# Fitting an antibody Fv to PqqD

An arginine on a helix stands out at this site, beside a hydrophobic patch bordered by a strand and a proline-rich loop. The target was coenzyme PQQ synthesis protein D (PqqD) from Microbacteriaceae, possibly a single domain of it. All structures and binding effects here, however plausible, were computed rather than measured.

Target: MRVADGVGIEVDGDVVYAAPLPDGPIMVLQGVAALIWTVSAGLERGDVAGVVAERTGADVASIRADIDAFLREMLERGLLVED

Starting Fv: VH: QVQLQESGPGLVKPSETLSLTCTVSGGSISSRGVSWGWIRQPPGKGLEWIGSINHKRRTFYNPSLKSRVTISVDTSKNQFSLKMNSMTAADTAVYYCARLRERLSDGPIPVLYADFDYWGQGTLVTVSS VL: QSALTQPPSVSGAPGQRVAISCTGSSALIGPYSFVHWYQQLPRTAPKLLIYGNDKRASGVPDRFSGSQSGTSASLVITGLQPEDEADYFCQSQLGLGRVQVFGTGTKVTVL

Here is the predicted structure of the unmutated complex.
Amino acid sequence: MRVADGVGIEVDGDVVYAAPLPDGPIMVLQGVAALIWTVSAGLERGDVAGVVAERTGADVASIRADIDAFLREMLERGLLVED
Amino acid sequence: QVQLQESGPGLVKPSETLSLTCTVSGGSISSRGVSWGWIRQPPGKGLEWIGSINHKRRTFYNPSLKSRVTISVDTSKNQFSLKMNSMTAADTAVYYCARLRERLSDGPIPVLYADFDYWGQGTLVTVSS
Amino acid sequence: QSALTQPPSVSGAPGQRVAISCTGSSALIGPYSFVHWYQQLPRTAPKLLIYGNDKRASGVPDRFSGSQSGTSASLVITGLQPEDEADYFCQSQLGLGRVQVFGTGTKVTVL
């Protein structure tokens, strides 16, 4: 997983702003969404839930469906791409 | 309630500079999450955005007007201003100030957008010799 | 330059339904874009009517509704009243929200 070409990123504290350039839209990632975004770089899609579970202390089986749905949304919005 | 009021001359000679001021009451011009804009409307015609200024004093201008427009803020008077150089008859219009309010959409990944939620009454500026 | 296009005029009798379209490029109106609508009564300033595609501003009657699909947005007025006779403008944004674009405007006439 990597950031799609032509996507601009800005970080302000714990908030990530991501936008397709030049015209947007600007997407706002907070809390767990910002964590998923940060972790996804350099991982295969299927590995993201495990890493998030480790960092949050959550059970991976409890969160996998939500993580997968979030990553699907990021791919559909064109913010992330798979290699 | 936030209220906006334009002030300035109603008549400007060709080639001269228009200077307008918008006074904001019922709220601070320095509020986060808002910007302050100028919009104009030639008689009988549509709305044209001129430019905006945010709480950090960053300005954004209509590309077609950018070379001759300056927007500024005076926080001590709770006012923002428009200067437009090289006025011509084509610039005759009603000039509005307005507040541009930032919002977040619903959903798991919000989108940032903005709308003009408060408008001044407008002031007619005629460019004539 | 990108434009938001509206029909120049629409009309309806009192009590009827009218719809106003607003069309533009996918950068102006598309997935995750937000269109706003303004009502301008004769000889008055514009007033925010609908924001974020479909949200009514405070005090706006529920006979006004907005929607967006594809590269088009729509304002619908049901139960048309004489006081609805006005100009209506859509608005969207470009350049990461830095540039504001108004539609060409639609005059609504109540017959």
């Amino acid at each position: 997983m990597r950031v799609a070409d032509g996507v601009g990123i800005e970080v302000d504290g714990d908030v990530v702003y991501a936008a397709p350039l030049p015209d947007g839209p600007i997407m706002v990632l907070q809390g767990v969404a910002a964590l998923i975004w940060t972790v996804s770089a350099g991982l295969e899609r299927g590995d993201v839930a495990g890493v998030v579970a480790e960092r949050t202390g959550a059970d991976v089986a409890s969160i996998r469906a939500d993580i997968d749905a979030f990553l699907r949304e990021m791919l559909e919005r064109g913010l992330l791409v798979e290699d | 309630q936030v209220q906006l009021q334009e002030s300035g001359p109603g008549l400007v000679k060709p080639s001269e500079t228009l200077s307008l001021t918008c006074t904001v009451s019922g709220g601070s011009i320095s509020s986060r999450g808002v910007s302050w804009g100028w919009i104009r409307q030639p008689p009988g015609k549509g709305l044209e955005w001129i430019g905006s200024i945010n709480h950090k004093r960053r300005t954004f201008y209509n590309p077609s007007l950018k070379s001759r427009v300056t927007i500024s803020v005076d926080t001590s008077k709770n006012q923002f201003s428009l200067k437009m150089n090289s006025m011509t008859a084509a610039d005759t219009a009603v000039y509005y100030c307005a507040r541009l309010r930032e919002r977040l959409s619903d959903g798991p990944i919000p989108v940032l957008y903005a709308d003009f939620d408060y408008w001044g009454q407008g002031t007619l500026v005629t460019v004539s010799s | 330059q990108s434009a938001l296009t509206q029909p120049p005029s629409v009309s309806g009798a009192p009590g009827q339904r009218v719809a106003i379209s607003c069309t533009g490029s996918s950068a102006l109106i598309g997935p995750y874009s937000f269109v706003h609508w303004y009502q301008q009564l004769p000889r008055t300033a514009p007033k925010l009517l609908i924001y974020g595609n479909d949200k009514r501003a405070s005090g706006v009657p529920d006979r006004f509704s907005g929607s967006q699909s594809g590269t088009s947005a729509s304002l619908v007025i049901t139960g048309l009243q004489p006081e609805d006779e006005a100009d209506y403008f859509c608005q969207s944004q470009l350049g990461l929200g830095r540039v504001q674009v108004f539609g060409t405007g639609t005059k609504v006439t109540v017959l």

H: and L: mark the binder's heavy and light chains, each numbered sequentially, and unprefixed residues are the target's. Each mutant was compared with the parent, the best design up to that point.

Initially, CDR-H3 formed backbone hydrogen bonds with I26, V28 and the arginine, R77, while H:I109 lay between strand and helix. The light chain covered the loop from L21 to I26.

## 1. H:P108L/H:V111I/L:L96M

After these substitutions, the binder was predicted to bind tighter, and the mutant became the parent. In CDR-H3, H:L108 reached helix residues A69 and F70, where proline had made no steady contact. H:I111 packed against P25 and R77, which valine had only grazed. In CDR-L3, L:M96 kept L21 and I26 and added A19, but gave up P22 and the backbone bond to D23. Fuller hydrophobic coverage plausibly helped, though no substitution was isolated.

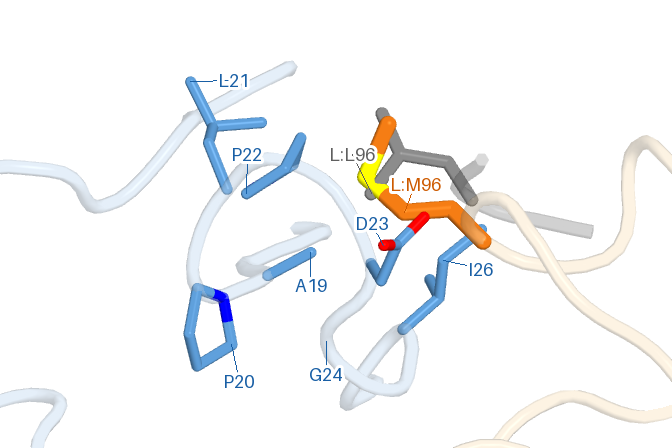
L:L96M beside A19, L21, D23 and I26, with the old side chain gray, the new one orange and target residues blue. Dashes in these pictures mark polar contacts in a single prediction; the text goes by what most predictions agree on, which may be fewer bonds.

## 2. L:Y32F

For L:Y32F, predicted binding worsened. Both rings packed against P25 and R77 from CDR-L1, so the contacts did not explain the cost of removing the hydroxyl.

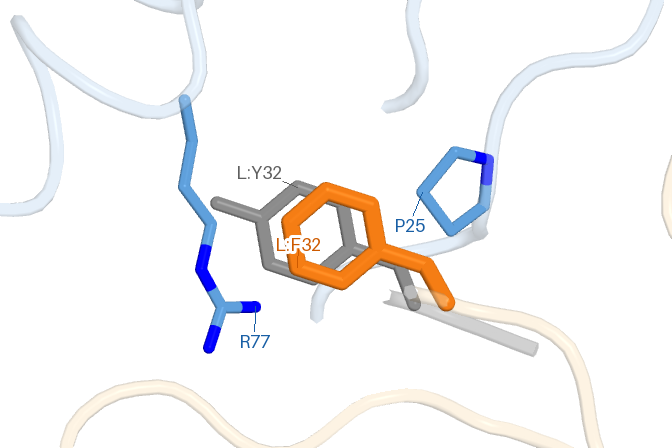
L:Y32F beside P25 and R77.

## 3. H:R101E

The computed effect of H:R101E on binding was strongly positive, and it was carried forward. Neither side chain at this CDR-H3 position touched the target steadily, and elsewhere the L:G95 bond to D23 and the L:M96 contact with A19 disappeared. The charge reversal may have favored a suitable loop conformation, but the contacts offered no explanation.

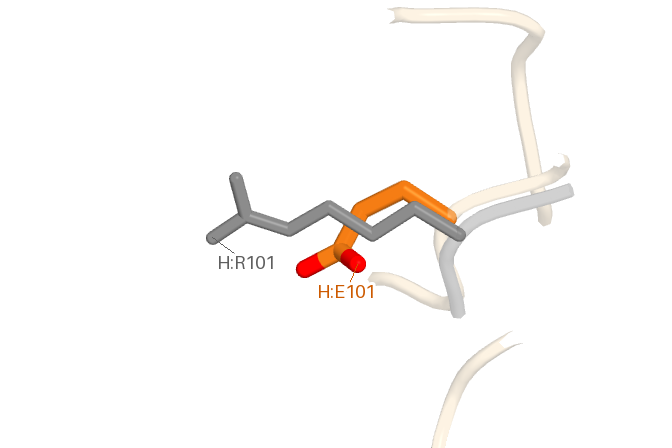
H:R101E, with no target residue near enough to draw.

## 4. H:L108Y

With H:L108Y, the binder was expected to bind much more loosely. Tyrosine covered A69 and F70 as leucine had, and H:I109 even gained contact with F70. A rigid ring with a polar tip perhaps fitted this helix surface less well.

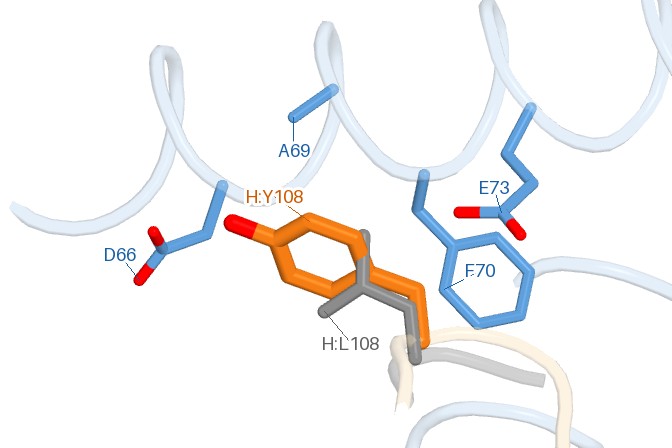
H:L108Y beside D66, A69, F70 and E73.

## 5. H:I111T

H:I111T sharply worsened modelled binding. Threonine stayed on P25 but exchanged packing against R77 for a hydrogen bond to it, while L:G95 regained its bond to D23. The polar gains apparently did not repay the lost nonpolar bulk.

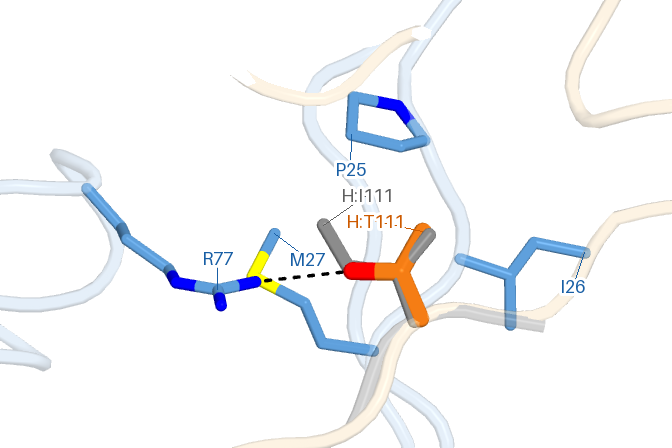
H:I111T beside P25, I26, M27 and R77.

## 6. H:P110I

The predicted effect of H:P110I was strongly negative. Proline had formed a backbone hydrogen bond with V28, whereas the mutant could not be docked reliably. Proline's ring may have held CDR-H3 in shape for pairing with that strand.

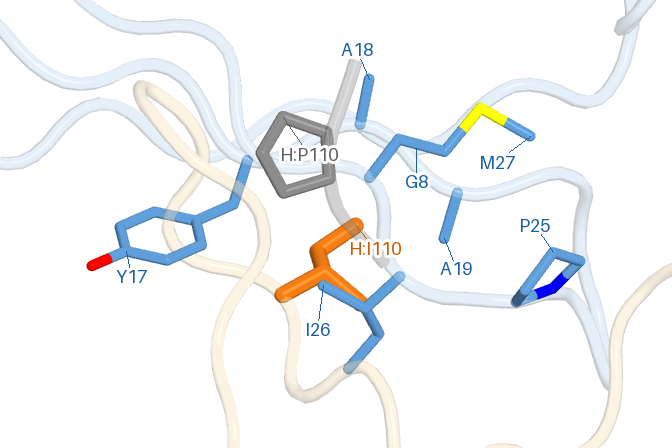
H:P110I overlaid on the parent's pose, near Y17, A19, I26 and M27.

## 7. H:L104I/H:L108F/H:I109F

After these CDR-H3 substitutions, predicted binding was far weaker. H:I104 still met V28, and H:F108 still met A69 and F70. H:F109 kept M27, E73, M74 and R77 but lost L29 and the backbone bond to R77, and neighboring H:I111 also left R77. The ring may have seated poorly between strand and helix, though its share of the loss was unknown.

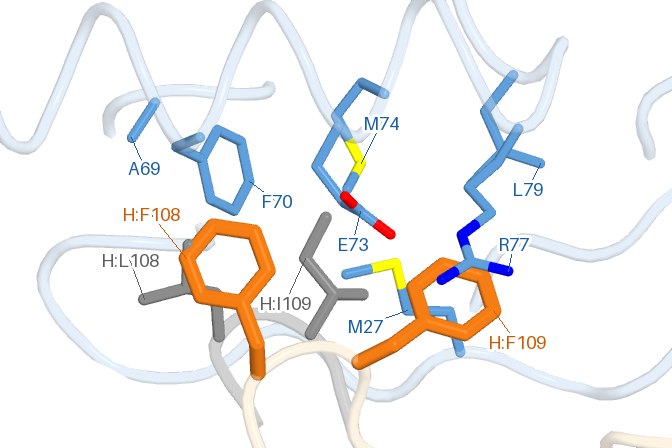
H:I109F/H:L108F near M27, A69, F70, E73, M74 and R77.

## 8. H:R32N/H:P110M

For this pair, computed binding worsened greatly, and no dependable pose emerged. In the parent, H:R32 of CDR-H1 had formed a salt bridge with D12, which neutral asparagine could not supply. Methionine also removed the proline constraint opposite V28. Either could have been responsible.

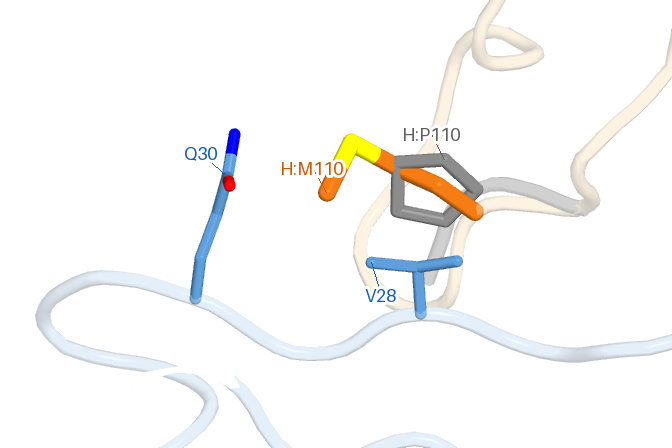
H:P110M near V28 and Q30.

## 9. H:L104Y/H:I111T

The modelled effect of H:L104Y/H:I111T was strongly negative, leaving the binder's placement uncertain. Leucine had rested on V28, and isoleucine on P25 and R77. Since H:I111T had been costly alone, this said little about the tyrosine.

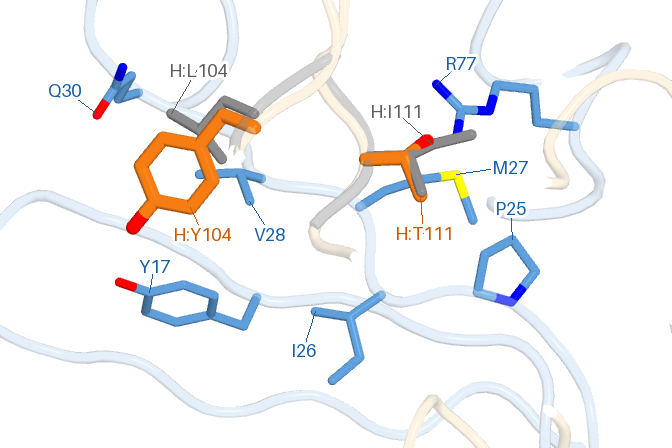
H:L104Y/H:I111T near P25, I26, M27, V28 and R77.

## 10. H:L108T/H:I111T/L:G95S

With these substitutions, the binder was predicted to bind far more loosely, without a trustworthy pose. The threonines replaced hydrophobic side chains that had covered A69, F70, P25 and R77, while serine replaced a glycine that had brushed D23. Again, H:I111T could have sufficed.

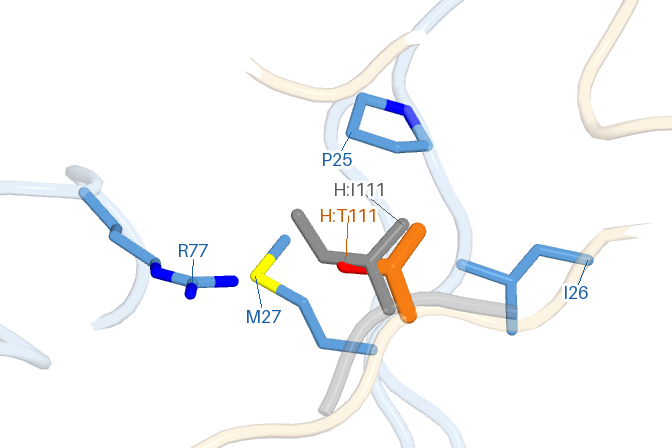
H:I111T near P25, I26, M27 and R77.

## 11. H:D106S/L:Y32M

For H:D106S/L:Y32M, predicted binding improved, and this mutant became the parent. L:M32 retained tyrosine's contacts with P25 and R77 and added M27. Neither H:D106 nor H:S106, in CDR-H3, touched the target steadily.

Elsewhere, CDR-H2 gained salt bridges from H:K56 to D12 and from H:R58 to E10, and L:L94 met D23. H:I109 stopped packing against R77, as did L:M96 against L21 and D23. Flexible methionine may have fitted better, or removing a negative charge may have suited this acidic target. The two effects were not separated.

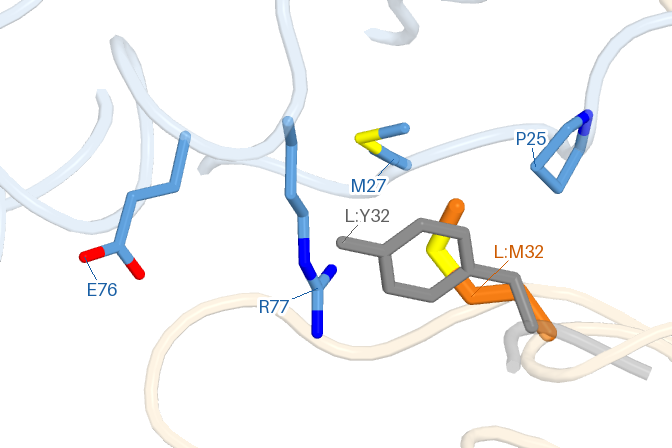
L:Y32M beside P25, M27, E76 and R77.

## 12. H:L108F/L:G95D/L:R98S

The expected effect of these substitutions on binding was strongly negative, and the complex could not be modelled with confidence. Phenylalanine replaced the leucine on A69 and F70. In CDR-L3, aspartate replaced a glycine backbone-bonded to D23, risking charge repulsion, while serine removed the long side chain lying on I26. Any of these might have contributed.

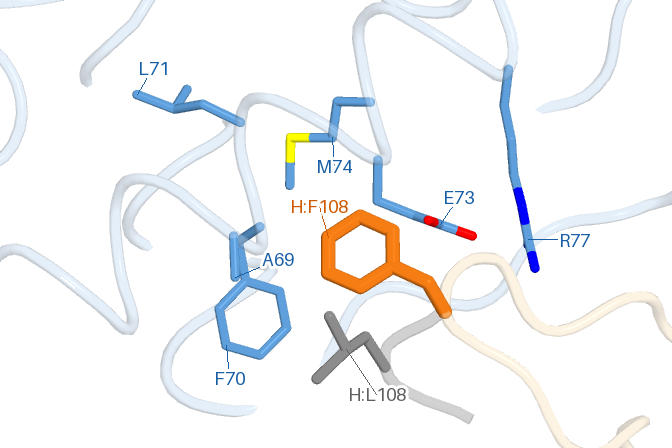
H:L108F overlaid on the parent's pose, near A69, F70, E73 and M74.

## 13. L:F34Y

After L:F34Y, the binder was predicted to bind about as before, and the parent was retained. Neither ring at this CDR-L1 position made steady target contact, so the hydroxyl presumably had little to gain or disturb.

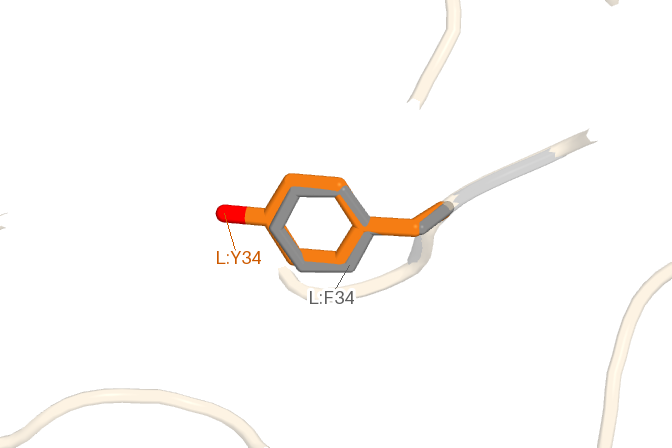
L:F34Y, with no target residue close enough to show.

## 14. H:L104I

H:L104I alone made computed binding much worse. Both isomers packed against V28, but H:I109 lost L29 and regained packing on R77, while H:L108 picked up E73. Branching nearer the backbone may have nudged the loop toward the helix. This substitution could also have accounted for the loss in mutant 7.

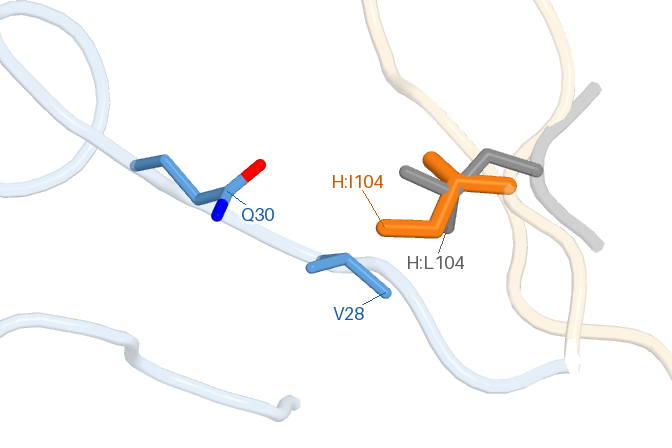
H:L104I beside V28 and Q30.

## 15. H:L104S/L:M32F/L:L94F

The predicted effect of this combination was strongly negative, with no reliable pose. Serine removed the leucine covering V28. Rigid rings replaced the methionine on P25, M27 and R77 and the leucine on D23. Lost packing and crowding were both plausible causes.

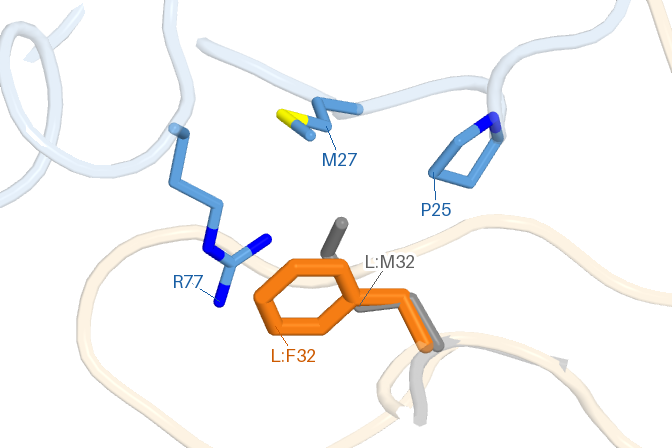
L:M32F near P25, M27 and R77.

## 16. H:P110S/L:M32G

After H:P110S/L:M32G, the binder was expected to bind much more loosely. Serine preserved the backbone bond to V28, but glycine left M27 and R77 and only skimmed P25. H:I109 lost L29 and its bond to R77, and the H:R58 salt bridge to E10 broke, although L:M96 regained L21. A looser loop, the missing methionine side chain or both probably contributed.

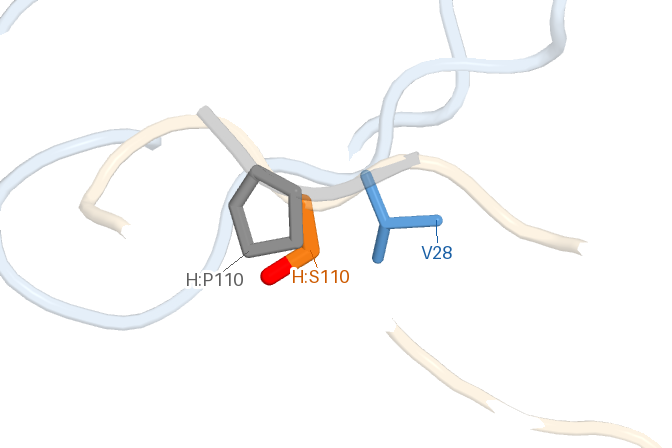
H:P110S beside V28.

## What the predictions favored

Mutant 11 was the best overall, with a confidently modelled interface and predicted binding far better than at the start. It carried H:R101E/H:D106S/H:P108L/H:V111I/L:Y32M/L:L96M.

Final Fv: VH: QVQLQESGPGLVKPSETLSLTCTVSGGSISSRGVSWGWIRQPPGKGLEWIGSINHKRRTFYNPSLKSRVTISVDTSKNQFSLKMNSMTAADTAVYYCARLEERLSSGLIPILYADFDYWGQGTLVTVSS VL: QSALTQPPSVSGAPGQRVAISCTGSSALIGPMSFVHWYQQLPRTAPKLLIYGNDKRASGVPDRFSGSQSGTSASLVITGLQPEDEADYFCQSQLGMGRVQVFGTGTKVTVL

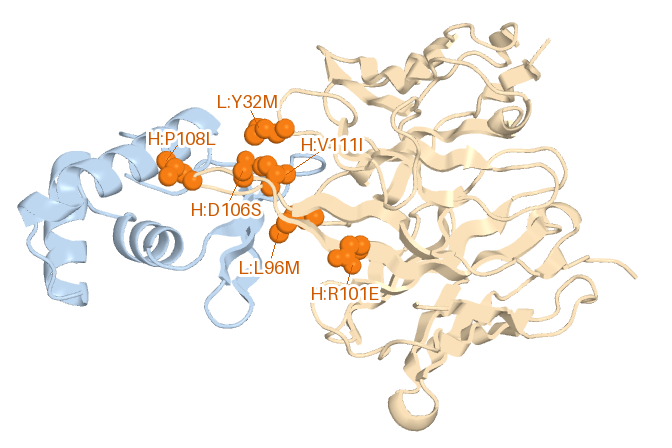
The final complex, with the target pale blue, the binder pale orange and side chains differing from the start as orange spheres.

The predictions favored a CDR-H3 that paired its backbone with I26 and V28 through H:L112 and H:P110, surrounded by aliphatic side chains. These were H:L104 on V28, H:L108 on A69 and F70, H:I111 on P25, and H:I109 among M27, L29, E73 and M74, with its backbone bonded to R77. Away from the contact surface, H:E101 was strongly preferred to arginine.

The best model also placed flexible L:M32 over P25, M27 and R77, and L:M96 over E10, Y17, A19 and I26. L:G95 bonded to the D23 backbone, while basic H:K56 and H:R58 met D12 and E10. These positions were not individually tested in that design.

The clearest substitutions to avoid were H:L104I, H:L108Y, H:I111T and L:Y32F, along with replacing H:P110, which fared badly in every mutant that did so. On this surface, the predictions favored well-fitted hydrophobic side chains over added aromatic bulk at the helix or an extra hydrogen bond to R77.